Binding bacterial thioredoxin at its active site means gripping a shallow surface of mixed chemistry: an exposed tryptophan, several small nonpolar side chains, open backbone and acidic residues at the edges. The binder here is a 115-residue nanobody.

Target sequence: MATKKQFSNFQELLSGSELPTLVDFYAPWCGPCQVMGPILEQVNAQMKEKLRVVKINTETYPELASQYQIHALPTLVLFKGGQPIDRMEGVMQATQIVQRLQPLVSGKS

Starting nanobody: QLQLVESGGGLVQAGGSMRLSCAASRNVAGWVLGWHRQAPGKQRELVAKIDDRGTDYADSVKGRFTISRDNTKNTVYLQMNSLKVEDTAVYYCAALDLRRLIFYWGQGTQVTVSS

Structure prediction before any mutation:
């Protein structure tokens, strides 16, 4: 029952904004995941009106990690309309992320 | 993409020995390789890791477990001796690509130590 509640909360989180949501799947024991924090702050600042950034701890939400087949960390997944539409594994620079996401989110404004 | 496949798990009596193997689907020379475990109701913990500088072990397994690697086979091993019931867990092979800063893990293999 906890997994149904966790999934319901995630679907509510996704539907709570009209903007696409970039989800950072991470774990506390994942060293490279710590590098992504400052990078995602830069992405958020550059794309604030076009994108929402959310972090999900895969140790706290293992059913979500399984549902989206998260087998590498960090993994970024772009959700639009509640559906995953792009996926990036490993650490990337803020400019690379913005360049990749810009055409995917620009059709909504 | 990297796939990691663990093997060698199973049932063993306390005091016994077991060797786990993990095959990587591509070249992992220069990567940090390791083993994590998760016992029922507990958080996943690092058991052992090996990189170009050497090995490192959790305190609970020092002197009993040995990690090693064979880069020609892209395989990492965990030799587990003097096993205790407390070592019962799912053991996960893990690999860290230091250039891309990406962490992979496998599906896990069950190790059960009975008294």
């Amino acid at each position: 029952m906890a997994t149904k509640k966790q999934f319901s909360n995630f679907q509510e989180l996704l539907s709570g904004s009209e903007l696409p949501t970039l989800v950072d799947f991470y774990a506390p024991w994942c060293g490279p995941c710590q590098v992504m924090g400052p990078i995602l702050e830069q992405v958020n600042a550059q794309m604030k009106e076009k994108l929402r950034v959310v972090k999900i701890n895969t140790e706290t939400y293992p059913e979500l990690a399984s549902q989206y087949q998260i087998h590498a960390l960090p993994t970024l997944v772009l959700f639009k309309g509640g559906q995953p539409i792009d996926r990036m594994e490993g650490v990337m620079q803020a400019t690379q992320i913005v360049q990749r996401l810009q055409p995917l989110v620009s059709g909504k404004s | 993409q990297l796939q990691l496949v663990e093997s060698g798990g199973g049932l063993v009596q306390a005091g016994g020995s077991m060797r786990l193997s993990c095959a990587a689907s591509r070249n992992v020379a220069g990567w940090v390789l390791g083993w994590h475990r998760q016992a029922p109701g507990k958080q996943r913990e690092l058991v052992a890791k090996i990189d170009d500088r050497g090995t490192d072990y959790a305190d609970s397994v020092k002197g009993r477990f040995t990690i090693s690697r064979d880069n020609t086979k892209n395989t990492v091993y965990l030799q587990m001796n003097s096993l205790k019931v407390e070592d019962t867990a799912v053991y996960y092979c893990a690999a860290l690509d230091l250039r891309r800063l990406i962490f992979y893990w496998g599906q896990g293999t069950q190790v059960t130590v009975s008294s």

All structures and binding outcomes below are computed, and none comes from an experiment. Numbering runs sequentially along each chain rather than following an antibody scheme.

In the starting model, the binder's CDR3 lies across the site, with Arg100 and Leu101 hydrogen-bonded backbone to backbone with target Val91, and Phe103 likewise with target Leu73. Framework residues Arg44 and Trp105 both rest against target Trp29. Each variant is compared with the parent, meaning the best design so far.

I102N changes a CDR3 isoleucine that lies against target Glu89 and Gly90. The mutation is predicted to be severely damaging. No reliable bound arrangement emerges, so the reason has to be inferred: an amide is costly to pull out of water and probably replaces a hydrocarbon contact poorly.

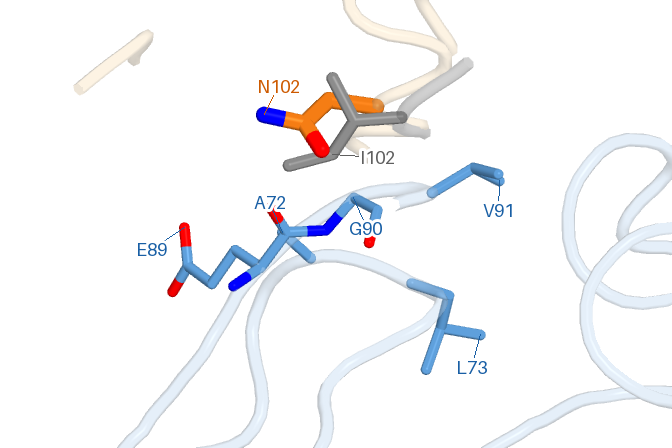
I102N, with the old side chain in gray, the new one in orange and target Ala72, Leu73, Glu89, Gly90 and Val91 in blue. Dashes in these pictures mark polar contacts in a single prediction; the text follows the consensus of the predictions, so the two can differ.

Y104N replaces the CDR3 tyrosine resting on target Ala72. This too is predicted to be highly damaging, and the nanobody cannot be placed with confidence. The ring may provide a broad cover for the alanine that a short polar group cannot.

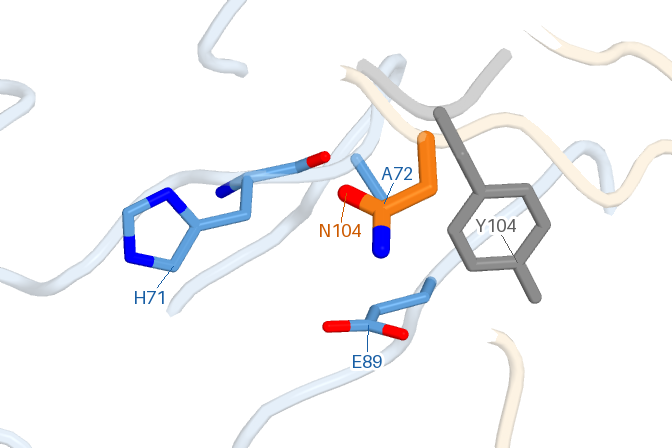
Y104N overlaid on the parent's pose, near target His71, Ala72 and Glu89.

I102F puts an aromatic ring where isoleucine meets target Glu89 and Gly90. The prediction is strongly damaging, with no trustworthy complex to inspect. Hydrophobicity alone seems insufficient here, and the ring may be too large or too flat.

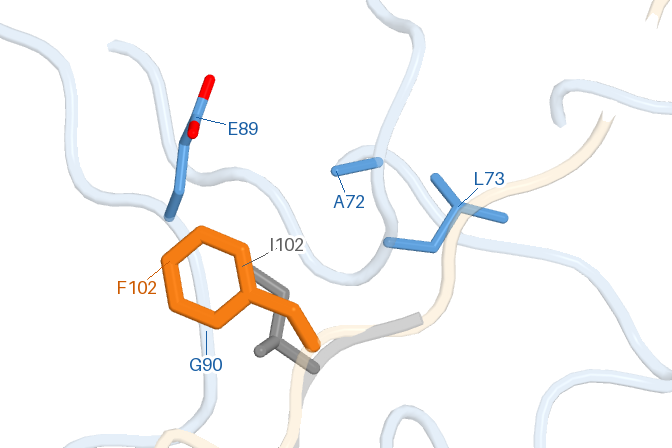
I102F beside target Ala72, Leu73, Glu89 and Gly90.

I102L exchanges the same isoleucine, on target Glu89 and Gly90, for its isomer. It is predicted to be advantageous, and this variant becomes the parent. Leucine keeps those contacts and also reaches target Ala72 and Leu73, although binder Leu101 loses its backbone hydrogen bond to target Val91. Moving the branch one carbon outward plausibly lets the same volume span both target segments.

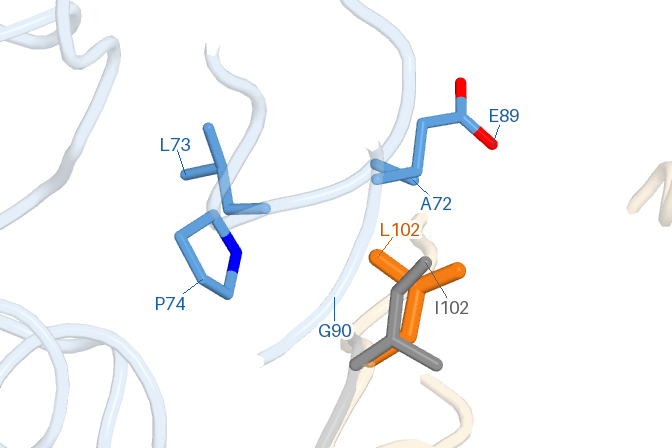
I102L among target Ala72, Leu73, Pro74, Glu89 and Gly90.

R100K alters the CDR3 arginine whose backbone pairs with target Val91. The swap is predicted to be tolerated, with no real gain, so the parent keeps arginine. Lysine makes the same hydrogen bond and is also long and positively charged, which may be why little changes.

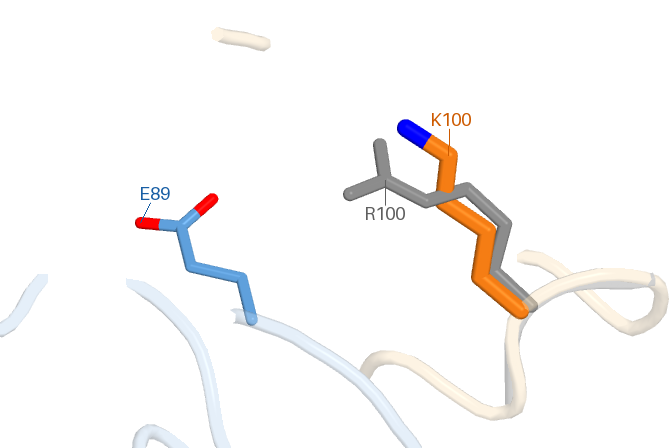
R100K shown with target Glu89.

L101S shortens the CDR3 residue touching target Pro32 and Val91. It is predicted to be damaging. Serine still touches both, so the contacts alone don't explain the result, but a small hydroxyl-bearing side chain probably buries less of these nonpolar residues than leucine does.

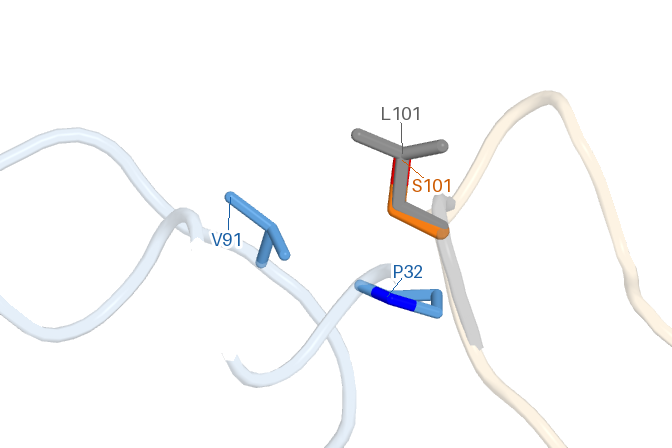
L101S next to target Pro32 and Val91.

L102Y substitutes tyrosine for the leucine spanning target Ala72, Leu73, Glu89 and Gly90. A severely damaging effect is predicted, and the binding geometry becomes uncertain. As with phenylalanine, the likely trouble is a rigid ring in a space suited to a compact side chain.

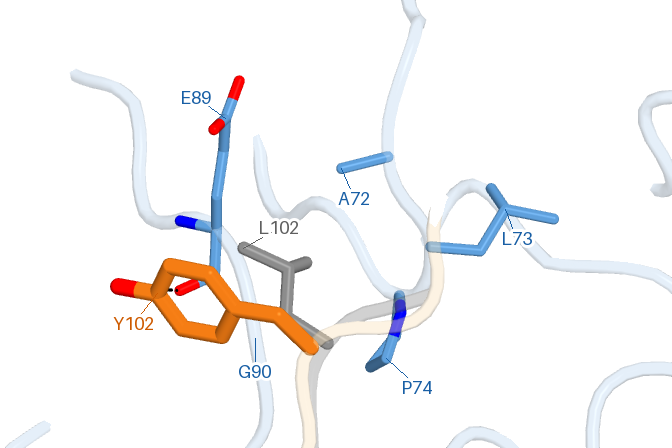
L102Y with target Ala72, Leu73, Pro74, Glu89 and Gly90.

F103I changes the CDR3 phenylalanine that leans on target Trp29 while its backbone bonds to target Leu73. This mutation is predicted to be strongly advantageous and is carried forward alongside I102L. Isoleucine retains both interactions and also nestles against target Cys30 and Leu73. A moderately sized aliphatic group probably settles beside the tryptophan more easily than a ring does, so an aromatic target residue need not call for an aromatic partner.

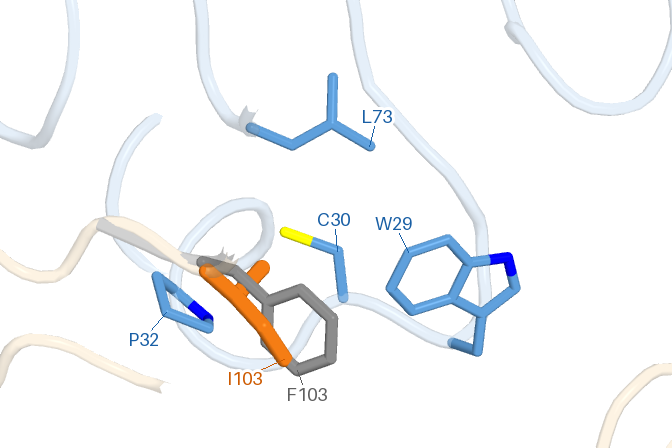
F103I amid target Trp29, Cys30, Pro32 and Leu73.

R100Y removes an arginine that, in the new parent, forms a salt bridge with target Glu89 as well as its backbone bond to target Val91. The change is predicted to be damaging. Tyrosine preserves the backbone bond but not the salt bridge, which suggests that the charge contributes.

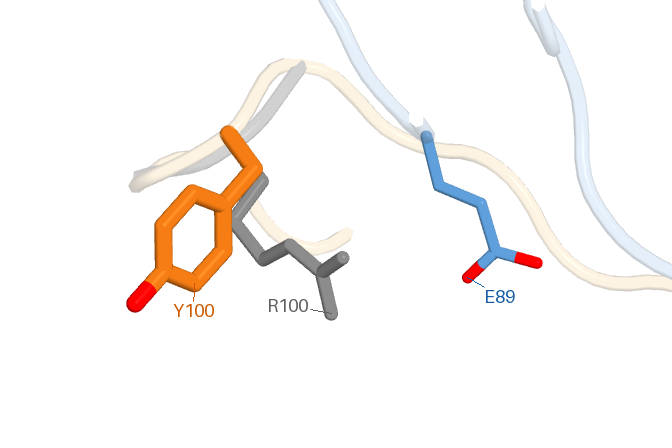
R100Y near target Glu89.

L102Y is now made in the parent carrying Ile103, where the leucine still contacts target Ala72, Leu73, Glu89 and Gly90. Again it is predicted to be highly damaging, with no dependable placement of the binder. A smaller neighbor apparently does not make room for tyrosine.

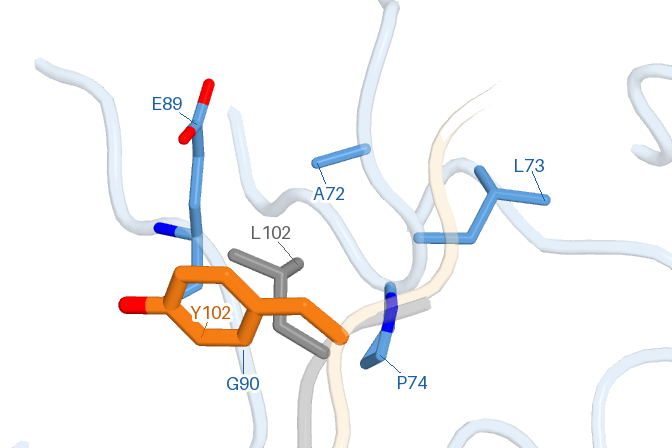
L102Y in the Ile103 background, with target Ala72, Leu73, Pro74, Glu89 and Gly90.

I103W places the largest side chain where isoleucine touches target Trp29, Cys30 and Leu73. The predicted effect is severely damaging. Tryptophan keeps the backbone bond and the contacts with Trp29 and Cys30, but trades packing against Leu73 for target Pro32. Elsewhere, binder Arg44 gains a backbone hydrogen bond with target Glu59, binder Leu102 reaches target Pro74, and binder Trp105 meets target Ile70. These additions do not account for the outcome, and may reflect an interface shifting around an oversized ring.

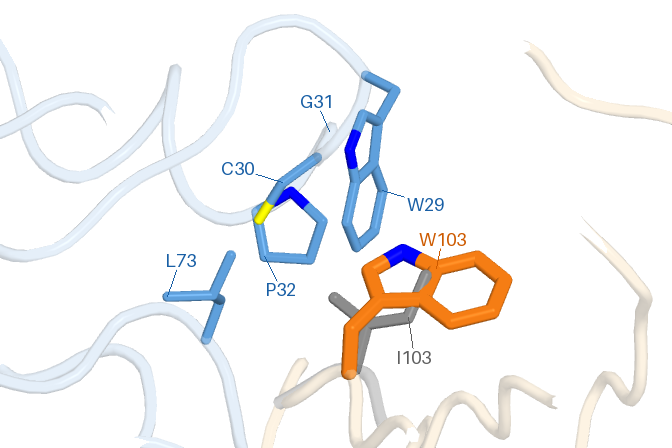
I103W with target Trp29, Cys30, Gly31, Pro32 and Leu73.

L102H brings an imidazole to leucine's place among target Ala72, Leu73, Glu89 and Gly90. It is predicted to be very damaging, leaving no convincing model of the complex. Histidine is both flat and polar, and either property could be at fault.

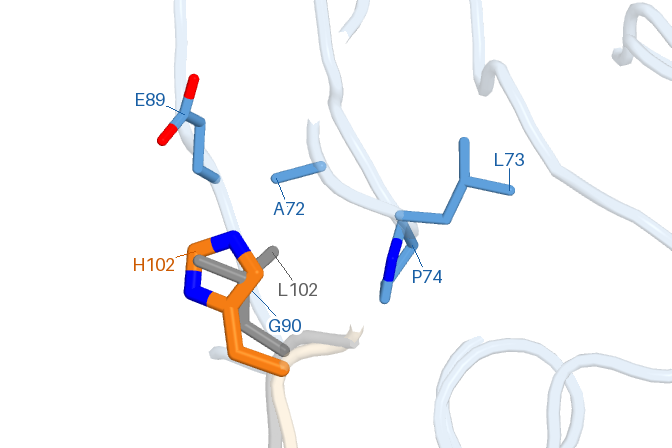
L102H beside target Ala72, Leu73, Pro74, Glu89 and Gly90.

R100N puts a short neutral amide in place of the arginine that engages target Glu89 and the Val91 backbone. The prediction is a damaging one. The backbone bond survives and binder Trp105 picks up target Ile70, but the salt bridge is gone, again pointing to a role for positive charge.

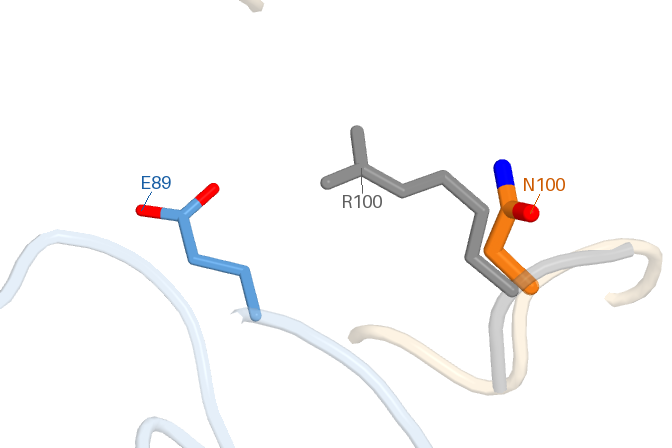
R100N alongside target Glu89.

Y104D turns the tyrosine over target Ala72 into a small acid. This is predicted to be strongly damaging, and no bound orientation can be trusted. Since neutral asparagine also fares badly, loss of the large ring is a simpler explanation than the added charge.

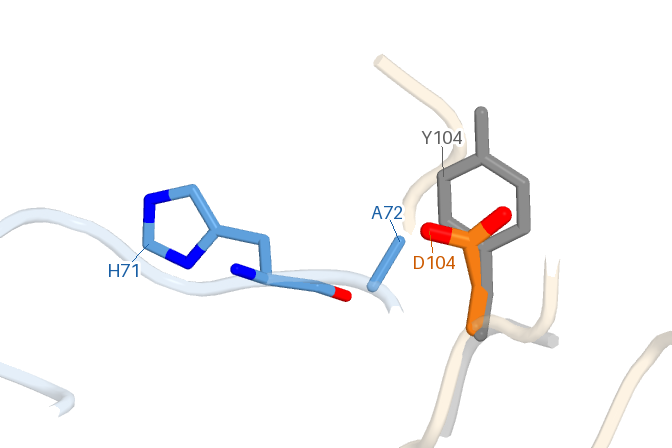
Y104D superimposed on the parent's pose, with target His71 and Ala72.

L102G deletes the side chain that bridges target Ala72, Leu73, Glu89 and Gly90. The deletion is predicted to be severely damaging, and the model cannot settle on a complex. Glycine presumably leaves a gap and loosens the loop, so avoiding bulk is not enough.

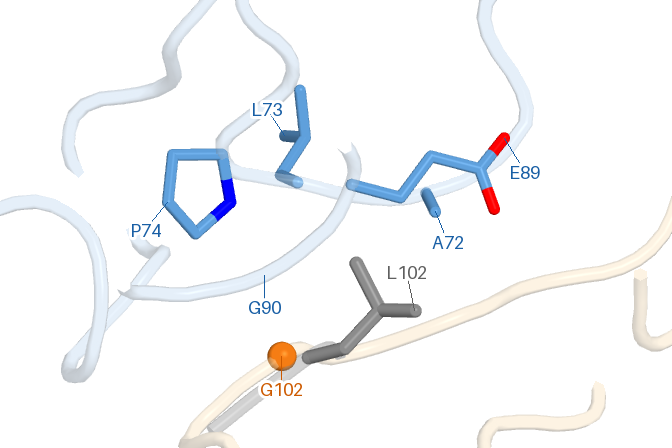
L102G among target Ala72, Leu73, Pro74, Glu89 and Gly90.

I103M offers a flexible, unbranched chain where isoleucine meets target Trp29, Cys30 and Leu73. Methionine is predicted to be tolerated, about level with the parent, which keeps isoleucine. It holds the backbone bond to Leu73 but lies against Trp29 alone, just as phenylalanine does. Isoleucine's extra contacts therefore cannot by themselves explain its advantage over phenylalanine, and being nonpolar without a bulky ring seems to matter more.

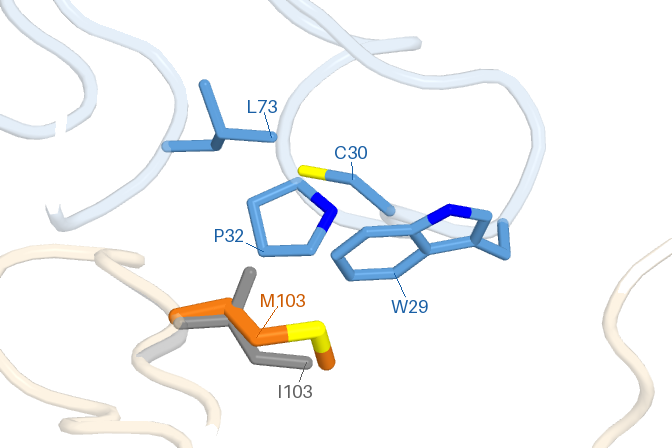
I103M near target Trp29, Cys30, Pro32 and Leu73.

R100H replaces the arginine paired with target Glu89 and backbone-bonded to target Val91. Here the predicted outcome is highly damaging. As with asparagine, the backbone bond stays, the salt bridge disappears and binder Trp105 gains target Ile70. Histidine is mostly uncharged at neutral pH, which fits a loss, but the contacts don't show why this loss is larger.

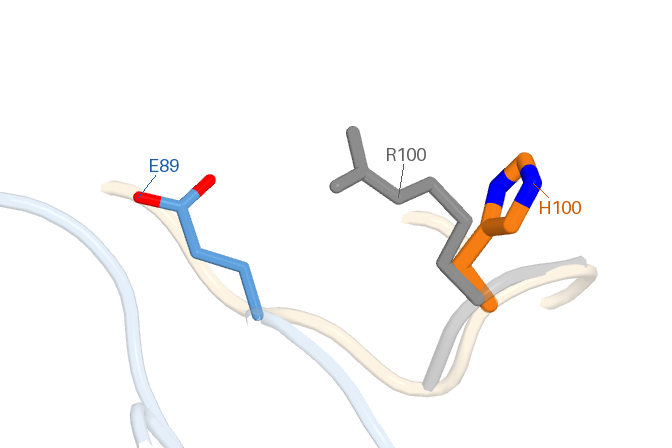
R100H next to target Glu89.

L102D swaps the leucine on target Ala72, Leu73, Glu89 and Gly90 for an acid of similar shape. It is predicted to be severely damaging, with no credible docking arrangement. Burying a carboxylate is probably expensive, particularly so close to the target's glutamate.

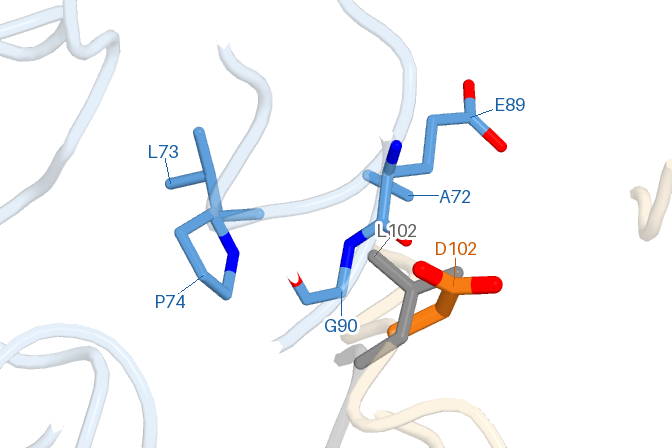
L102D laid onto the parent's pose, with target Ala72, Leu73, Pro74, Glu89 and Gly90.

I103N introduces an amide where isoleucine sits against target Trp29, Cys30 and Leu73. A strongly damaging result is predicted. The backbone bond to Leu73 persists, but the packing vanishes, suggesting that this position needs a nonpolar side chain as well as its hydrogen bond.

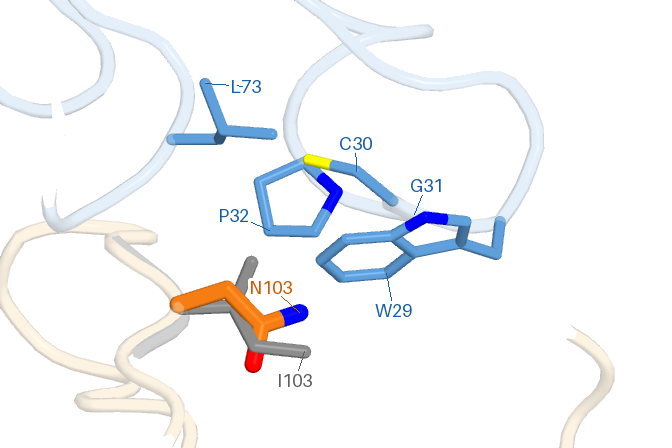
I103N amid target Trp29, Cys30, Gly31, Pro32 and Leu73.

The best design overall carries I102L and F103I. It is predicted to bind far better than the start, although its modelled interface is only moderately confident.

Final nanobody: QLQLVESGGGLVQAGGSMRLSCAASRNVAGWVLGWHRQAPGKQRELVAKIDDRGTDYADSVKGRFTISRDNTKNTVYLQMNSLKVEDTAVYYCAALDLRRLLIYWGQGTQVTVSS

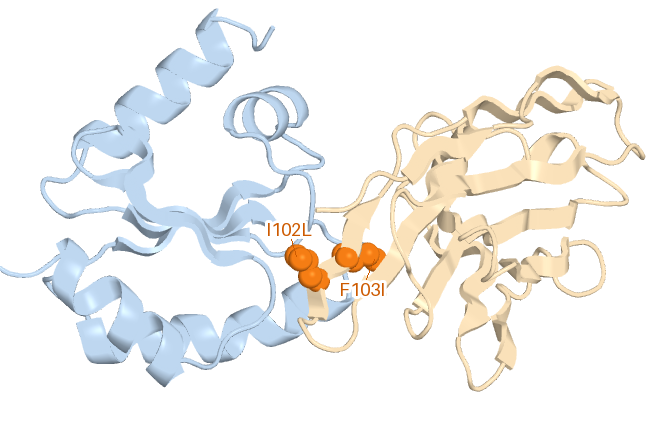
The whole final complex, with the target in pale blue, the binder in pale orange and the I102L and F103I side chains as orange spheres.

For this target, the predictions favor a CDR3 that hydrogen-bonds to the backbone of target Leu73 and Val91 and presents medium-sized aliphatic side chains at binder positions 102 and 103. Position 102 looks especially selective. Leucine does best, spanning target Ala72, Leu73, Glu89 and Gly90, with isoleucine behind it. Position 103, beside target Trp29, takes isoleucine or methionine about equally well.

Around that core, the models prefer a long cation at binder position 100 near target Glu89, though lysine is compared with arginine only before the salt bridge appears. They also favor leucine over serine at 101, against target Pro32 and Val91, and tyrosine over small polar residues at 104, on target Ala72. The framework takes part too, with Trp105 against target Trp29, His71, Ala72 and Leu73, and Arg44 touching target Trp29 and forming a salt bridge with target Glu59, but no variant tests either position. The predictions argue against rings or polar groups at binder positions 102 and 103, glycine at 102, small polar replacements at 101 and 104, and loss of the positive charge at 100.